The target is a nuclear transport factor 2 family protein from Actinomycetes.

Target sequence: MYDELELKAVALEYTRCINAGDLDGLLALFAENVRFEDPVGSRPIHGKAAVRERLADAVRGRVHETPGQIVAAHDGRHIAIPVTILIDDPEDPGGRRMKINIVSVCRFDRTRRIDDVRAFWGRTDVSFVETSTPEPAKETS

Starting nanobody, numbered sequentially along the chain: QVQLVESGGGLVQAGGSLRLSCAASGSIRNILEMGWYRQAPGKQRELVAAILVFDFETYADSVKGRFTLSRDNAKNTVYLQMNSLKPEDTAVYYCNVQTENDYWGQGTQVTVSS

This is the structural model for those sequences.
Amino acid sequence: MYDELELKAVALEYTRCINAGDLDGLLALFAENVRFEDPVGSRPIHGKAAVRERLADAVRGRVHETPGQIVAAHDGRHIAIPVTILIDDPEDPGGRRMKINIVSVCRFDRTRRIDDVRAFWGRTDVSFVETSTPEPAKETS
Amino acid sequence: QVQLVESGGGLVQAGGSLRLSCAASGSIRNILEMGWYRQAPGKQRELVAAILVFDFETYADSVKGRFTLSRDNAKNTVYLQMNSLKPEDTAVYYCNVQTENDYWGQGTQVTVSS
């Protein structure tokens, strides 16, 4: 049985890896037969290979994740992670970026590997933010 | 300003097919969702089919397996292929594009005769 702090540390390592683009470090956190449903209501993907492809797409979209307060279930098996992500709009990558507010529920197997992910978000949880550089003075012309 | 232009509606016999199209006049950026709604007389407007950002598709239960949503590569046009049409599909069909703003077409009538 793993204590709650150990499970929270796995979530923080996930955050470090995704923000660094470290796909190998990310995939080391998952069980071979992981089920990954993101968003909840879409068709889940299965297995590390499919998860690697999904996370590689996020890295190409320049994802940045900022976790909120991670909470752990008393069962020694689940955590819930509120997270805000910034990511490129896939149809406007040079424009404004998307900010998505997500709550992810992760389940761990007996080896402290993630074997189920359910990411809760929908259309109303997406907003658009400006890039780090403000638009030039074109509004004066 | 952006205008959504629907086409492809009309009168068809039950069991028949229609293809609706919706083209945007002008640039729409940062699309969160696009698709089709319908409203039958005396009923509320309901979702028929939509594509959410990252290409997640949703269909109303009443149309699954019969209707297919698609989008061309130019991203300016969305289509609704309607097969095996039934009289209960009779409605005005509206194109919708949701960004931070909400854009609607004027609607196109689909009438399915028994």
């Amino acid at each position: 049985m793993y204590d709650e702090l150990e499970l929270k540390a796995v979530a923080l390592e996930y955050t470090r890896c995704i923000n660094a683009g470290d796909l190998d470090g990310l995939l080391a956190l998952f069980a071979e037969n992981v089920r990954f449903e993101d968003p909840v209501g879409s068709r889940p993907i299965h297995g590390k290979a499919a998860v690697r492809e999904r996370l590689a797409d996020a890295v190409r979209g320049r994802v940045h994740e900022t976790p909120g307060q991670i909470v752990a279930a008393h069962d020694g098996r689940h955590i819930a992670i509120p997270v805000t992500i910034l990511i490129d709009d896939p149809e406007d990558p040079g424009g404004r970026r998307m900010k998505i507010n997500i709550v992810s529920v992760c389940r761990f197997d007996r080896t402290r590997r993630i074997d189920d992910v359910r990411a809760f978000w929908g259309r109303t949880d997406v907003s658009f933010v400006e890039t780090s550089t403000p638009e030039p003075a074109k509004e004066t012309s | 300003q952006v205008q959504l232009v629907e086409s492809g509606g009309g009168l068809v016999q039950a069991g028949g097919s229609l293809r609706l199209s919706c083209a945007a006049s002008g640039s729409i950026r940062n699309i969160l969702e696009m698709g089709w709604y319908r409203q039958a007389p005396g009923k509320q407007r309901e979702l028929v089919a939509a594509i959410l950002v990252f290409d997640f598709e949703t269909y109303a239960d009443s149309v699954k397996g019969r209707f297919t949503l698609s989008r061309d590569n130019a991203k300016n046009t969305v289509y609704l292929q309607m097969n095996s049409l039934k009289p209960e599909d009779t409605a005005v069909y509206y194109c919708n594009v949701q960004t931070e703003n909400d854009y609607w077409g004027q609607g196109t009538q689909v009438t399915v005769s028994s």

All structures and binding effects here are computer predictions, not measurements.

The first mutant combines p.Arg29His and p.Leu52Tyr with p.Glu100Tyr, and the modelled interface deteriorates sharply. In the starting design, our template, CDR1 Arg29 grazes target Asp92, CDR2 Leu52 rests against target Arg123, and CDR3 Glu100 forms a salt bridge with target Arg96. Tyrosine cannot supply that negative charge, but the mutant has no reliable pose and no single swap can be blamed.

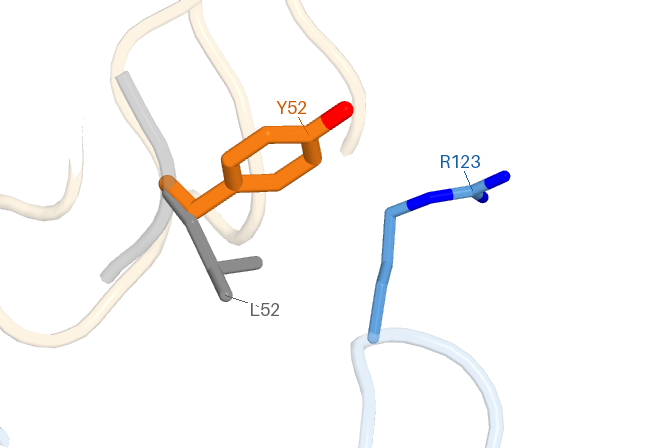
The p.Leu52Tyr swap near target Arg123, with the mutant laid onto the earlier pose, the old side chain gray, the new one orange and target residues blue. Dashes in these pictures mark polar contacts in a single prediction; the description keeps to bonds found in a majority of the models.

With p.Asn30Val, p.Ile31Leu and p.Phe54Tyr, the modelled interface also deteriorates severely. In the template, CDR1 Asn30 hydrogen-bonds to target Asp89, Asp92 and Arg96, Ile31 brushes target Asp89, and CDR2 Phe54 sits against target Ile87, Pro90, Met98 and Trp121. Valine's side chain cannot hydrogen-bond, and tyrosine brings a hydroxyl to a greasy patch. Either could matter, but again the placement is too uncertain to interpret.

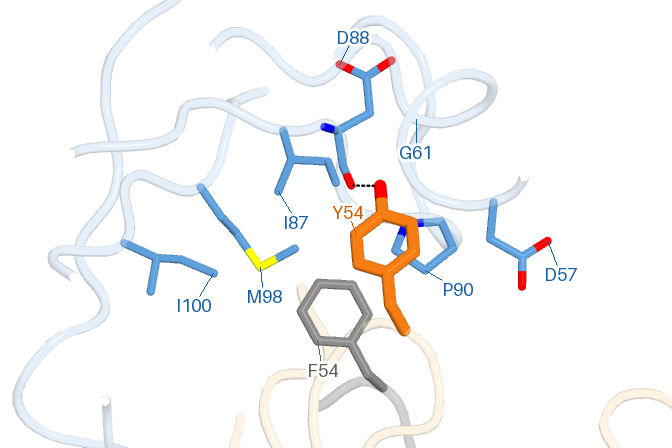
The p.Phe54Tyr swap beside target Ile87, Pro90, Met98 and Ile100.

The CDR2 swap p.Thr58Met leaves the modelled interface essentially unchanged. Threonine has no lasting contact, whereas the longer methionine reaches target Gly41. Meanwhile, binder Leu52 and Glu100 lose their packing on target Arg123 and Phe128, respectively, which may cancel the gain. The template stays.

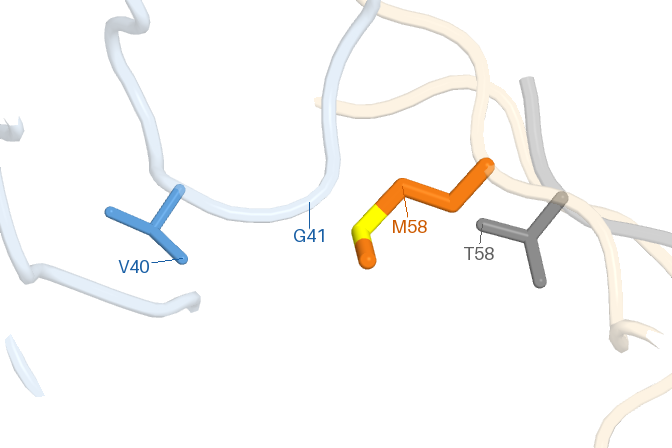
The p.Thr58Met swap near target Val40 and Gly41.

Next comes p.Leu52Phe, and the modelled interface improves. Leucine contacts only target Arg123, while the phenylalanine ring spreads across Trp121, Gly122 and Arg123. The broader nonpolar face probably outweighs the losses, which include binder Glu33's salt bridge to target Arg123. This mutant becomes the template.

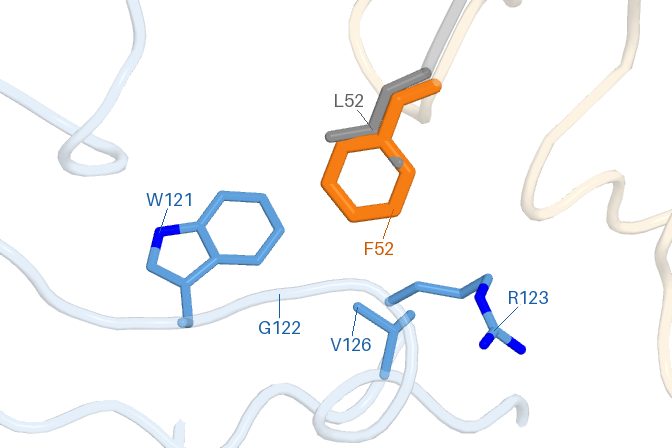
The p.Leu52Phe swap with target Trp121, Gly122, Arg123 and Val126.

Under p.Phe54Leu, the modelled interface deteriorates. Leucine keeps target Pro90 and Met98 but no longer reaches Trp121, and binder Asn30 loses its hydrogen bonds to both target aspartates. Although binder Glu33 regains its salt bridge, the smaller side chain seems to fill this hydrophobic site less well.

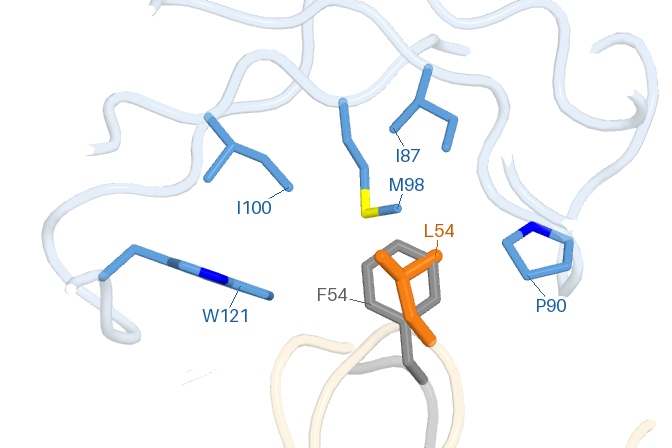
The p.Phe54Leu swap among target Ile87, Pro90, Met98 and Trp121.

The swap p.Asn30Thr makes the modelled interface deteriorate too. Asparagine's amide both donates and accepts hydrogen bonds, engaging target Asp89, Asp92 and Arg96. Threonine still touches target Phe128, but of the three bonds it keeps only the one to Asp89. Binder Arg29 also ends up near target Arg96, a potentially repulsive pairing.

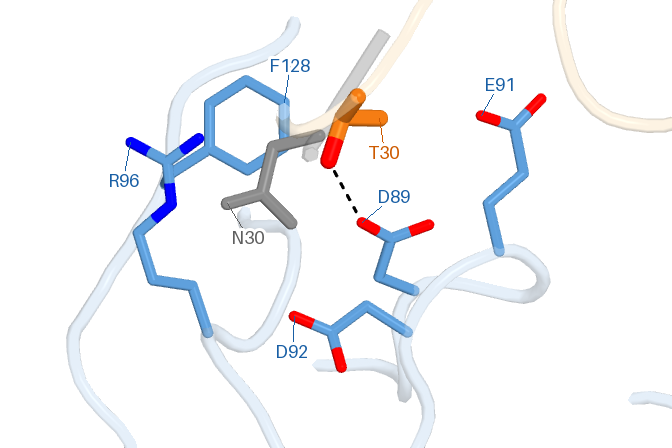
The p.Asn30Thr swap with target Asp89, Asp92, Arg96 and Phe128.

In CDR3, p.Gln98Ala makes no appreciable difference to the modelled interface. Alanine gives up glutamine's hydrogen bond to target Arg123 but stays in contact with it, and binder Asp102 gains a salt bridge to that arginine. One polar partner apparently substitutes for another. The swap is not kept.

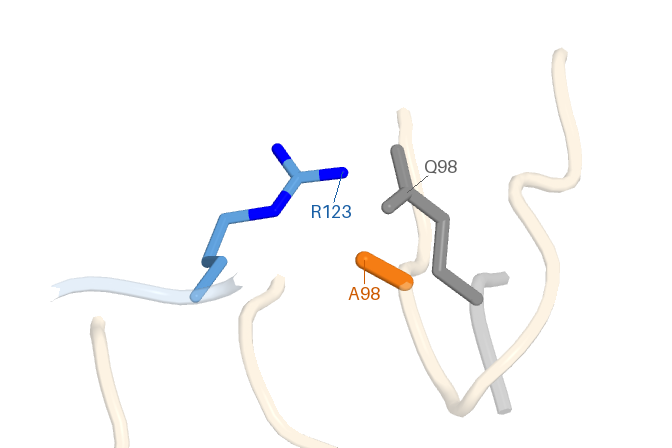
The p.Gln98Ala swap beside target Arg123.

With p.Asn30Ser, the modelled interface deteriorates. Serine holds on to target Arg96 and Phe128 but loses both aspartates. Together with threonine, this suggests that a short side chain bearing one hydroxyl cannot span the partners that the amide links.

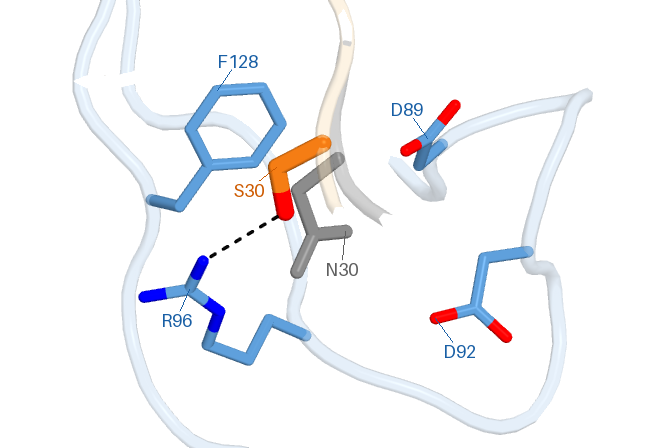
The p.Asn30Ser swap with target Asp89, Asp92, Arg96 and Phe128.

The modelled interface deteriorates when CDR2 receives p.Phe56Trp. Phenylalanine lies against target Pro39, Ser42 and Trp121. Tryptophan trades Ser42 for Asp38, and binder Val53 loses touch with target Met98. The bulkier ring may displace the loop, although contacts gained by binder Glu33 and Phe52 leave the explanation uncertain.

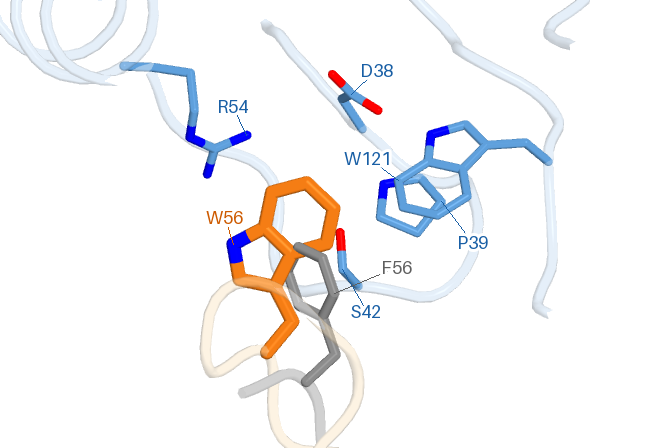
The p.Phe56Trp swap near target Asp38, Pro39, Ser42 and Trp121.

In CDR1, p.Leu32Ile improves the modelled interface. Leucine touches target Val126 and Phe128. Isoleucine keeps both and adds Arg123, whose salt bridge with binder Glu33 returns. The two side chains are the same size, so branching nearer the backbone presumably gives a better fit. This mutant is the new template.

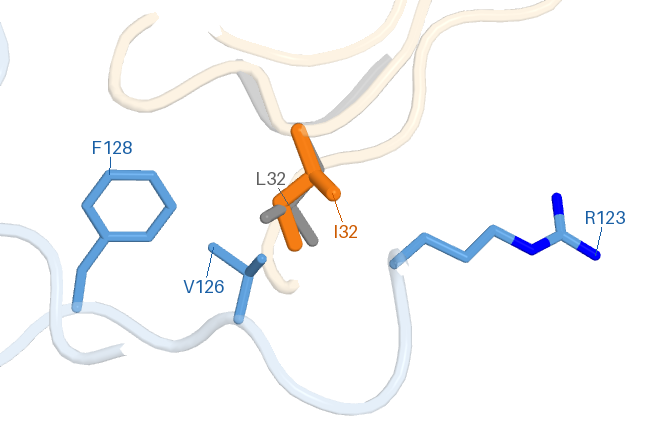
The p.Leu32Ile swap against target Arg123, Val126 and Phe128.

On this template, p.Phe54Leu again causes the modelled interface to deteriorate. Phenylalanine contacts target Ile87, Met98 and Trp121, while leucine reaches only Pro90 and Met98. Binder Asn30 loses all three hydrogen bonds, despite new framework contacts with target Glu91. Seen in two backgrounds, this pattern suggests that the ring helps hold CDR1 in position against the target.

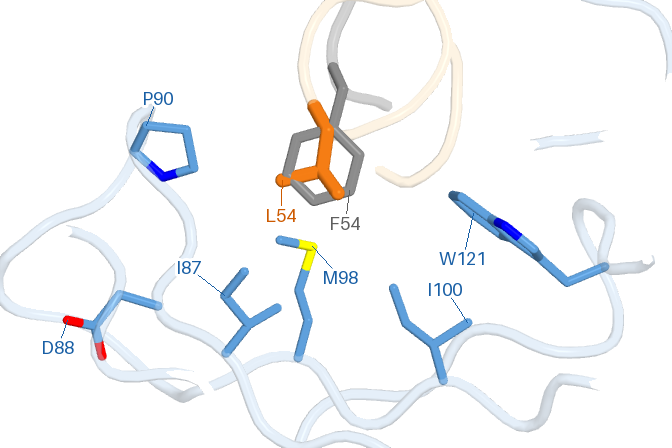
The p.Phe54Leu swap among target Ile87, Pro90, Met98 and Trp121.

Introduced alone, p.Phe52Tyr makes the modelled interface deteriorate. Phenylalanine covers target Trp121, Gly122, Arg123 and Val126, yet tyrosine keeps no stable contact. Its hydroxyl probably lacks room or a partner there, which may also have contributed to the first mutant's result.

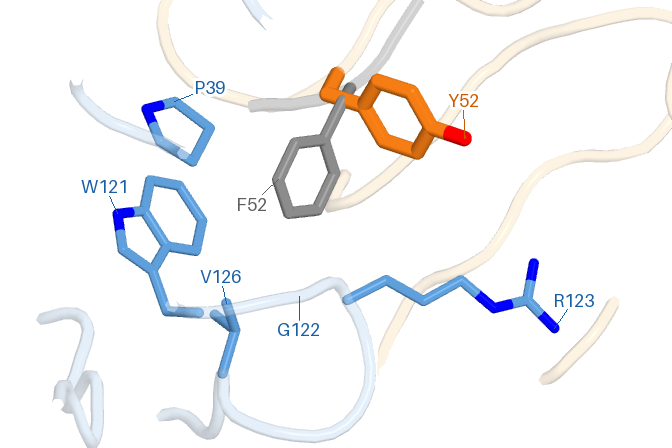
The p.Phe52Tyr swap near target Trp121, Gly122, Arg123 and Val126.

The modelled interface likewise deteriorates with p.Phe54Tyr. The ring retains target Trp121 and picks up Pro90, but leaves Ile87 and Met98. A polar tip appears to suit this largely hydrophobic site poorly.

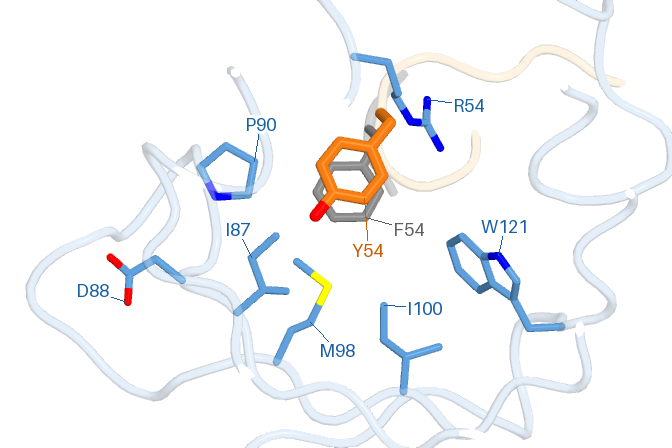
The p.Phe54Tyr swap among target Ile87, Pro90, Met98 and Trp121.

Three CDR2 swaps arrive together, p.Asp55Met, p.Phe56Ile and p.Thr58Met, and the modelled interface improves. Met55 removes a negative charge near target Glu91, which it only skims. Ile56 keeps target Pro39 and Trp121, while Met58 takes over Ser42 and adds Gly41. Binder Asn96, Gln98 and Asp102 also gain contacts with target Arg123. Relief of charge repulsion is plausible, but the credit cannot be divided, and Met58 alone was neutral earlier. All three swaps enter the template.

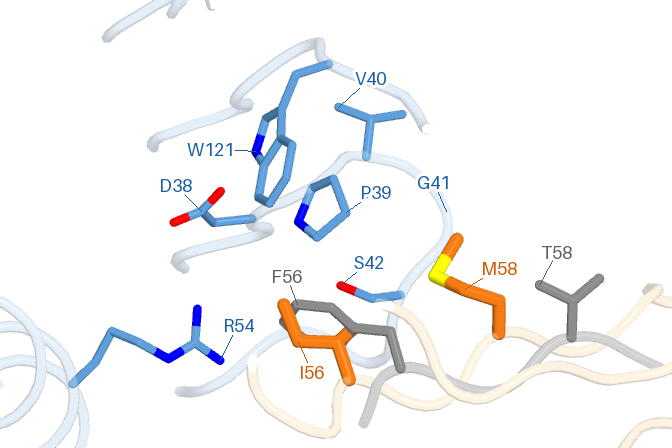
The p.Phe56Ile and p.Thr58Met swaps near target Pro39, Gly41, Ser42 and Trp121.

Combining p.Asn30Lys, p.Ile32Val and p.Phe54Tyr makes the modelled interface deteriorate drastically. Lys30 loses asparagine's hydrogen bonds and places a positive charge beside target Arg96, and binder Arg29 loses its salt bridge to target Asp92. Val32 preserves isoleucine's contacts. Tyr54 gains a hydrogen bond to the backbone of target Asp88 but loses target Ile100 and Trp121. Positions 30 and 54 are the likelier causes, though this mutant cannot separate the effects.

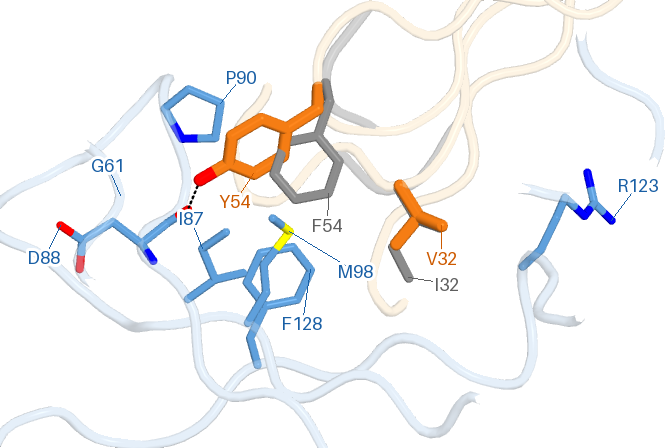
The p.Phe54Tyr and p.Ile32Val swaps with target Ile87, Asp88, Pro90, Met98, Arg123 and Phe128.

The best design therefore carries p.Leu32Ile, p.Leu52Phe, p.Asp55Met, p.Phe56Ile and p.Thr58Met. Its modelled interface is confidently predicted and greatly improved over the start.

Final sequence: QVQLVESGGGLVQAGGSLRLSCAASGSIRNIIEMGWYRQAPGKQRELVAAIFVFMIEMYADSVKGRFTLSRDNAKNTVYLQMNSLKPEDTAVYYCNVQTENDYWGQGTQVTVSS

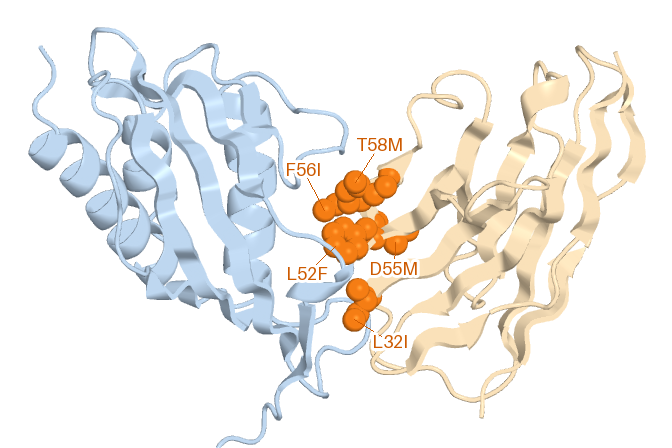
The final complex, with the target pale blue, the binder pale orange and the changed side chains as orange spheres.

For this target, the predictions favor a hydrophobic core with polar partners around it. Binder positions 52 and 54 do best with phenylalanine, the first against target Trp121 to Arg123 and Val126, the second against target Ile87, Pro90, Met98, Ile100 and Trp121. Position 32 favors isoleucine against target Arg123, Val126 and Phe128. Position 30 favors asparagine, whose amide links target Asp89, Asp92 and Arg96.

Around these, acidic and polar binder residues meet target Arg123, with Gln98 apparently replaceable, and binder Glu100 pairs with target Arg96. Methionine at 55 and 58 and isoleucine at 56 are favored as a set. The predictions argue against tyrosine at 52 or 54, leucine at 54, tryptophan at 56, and serine or threonine at 30. More tentatively, they discourage like charges near target Glu91 and Arg96.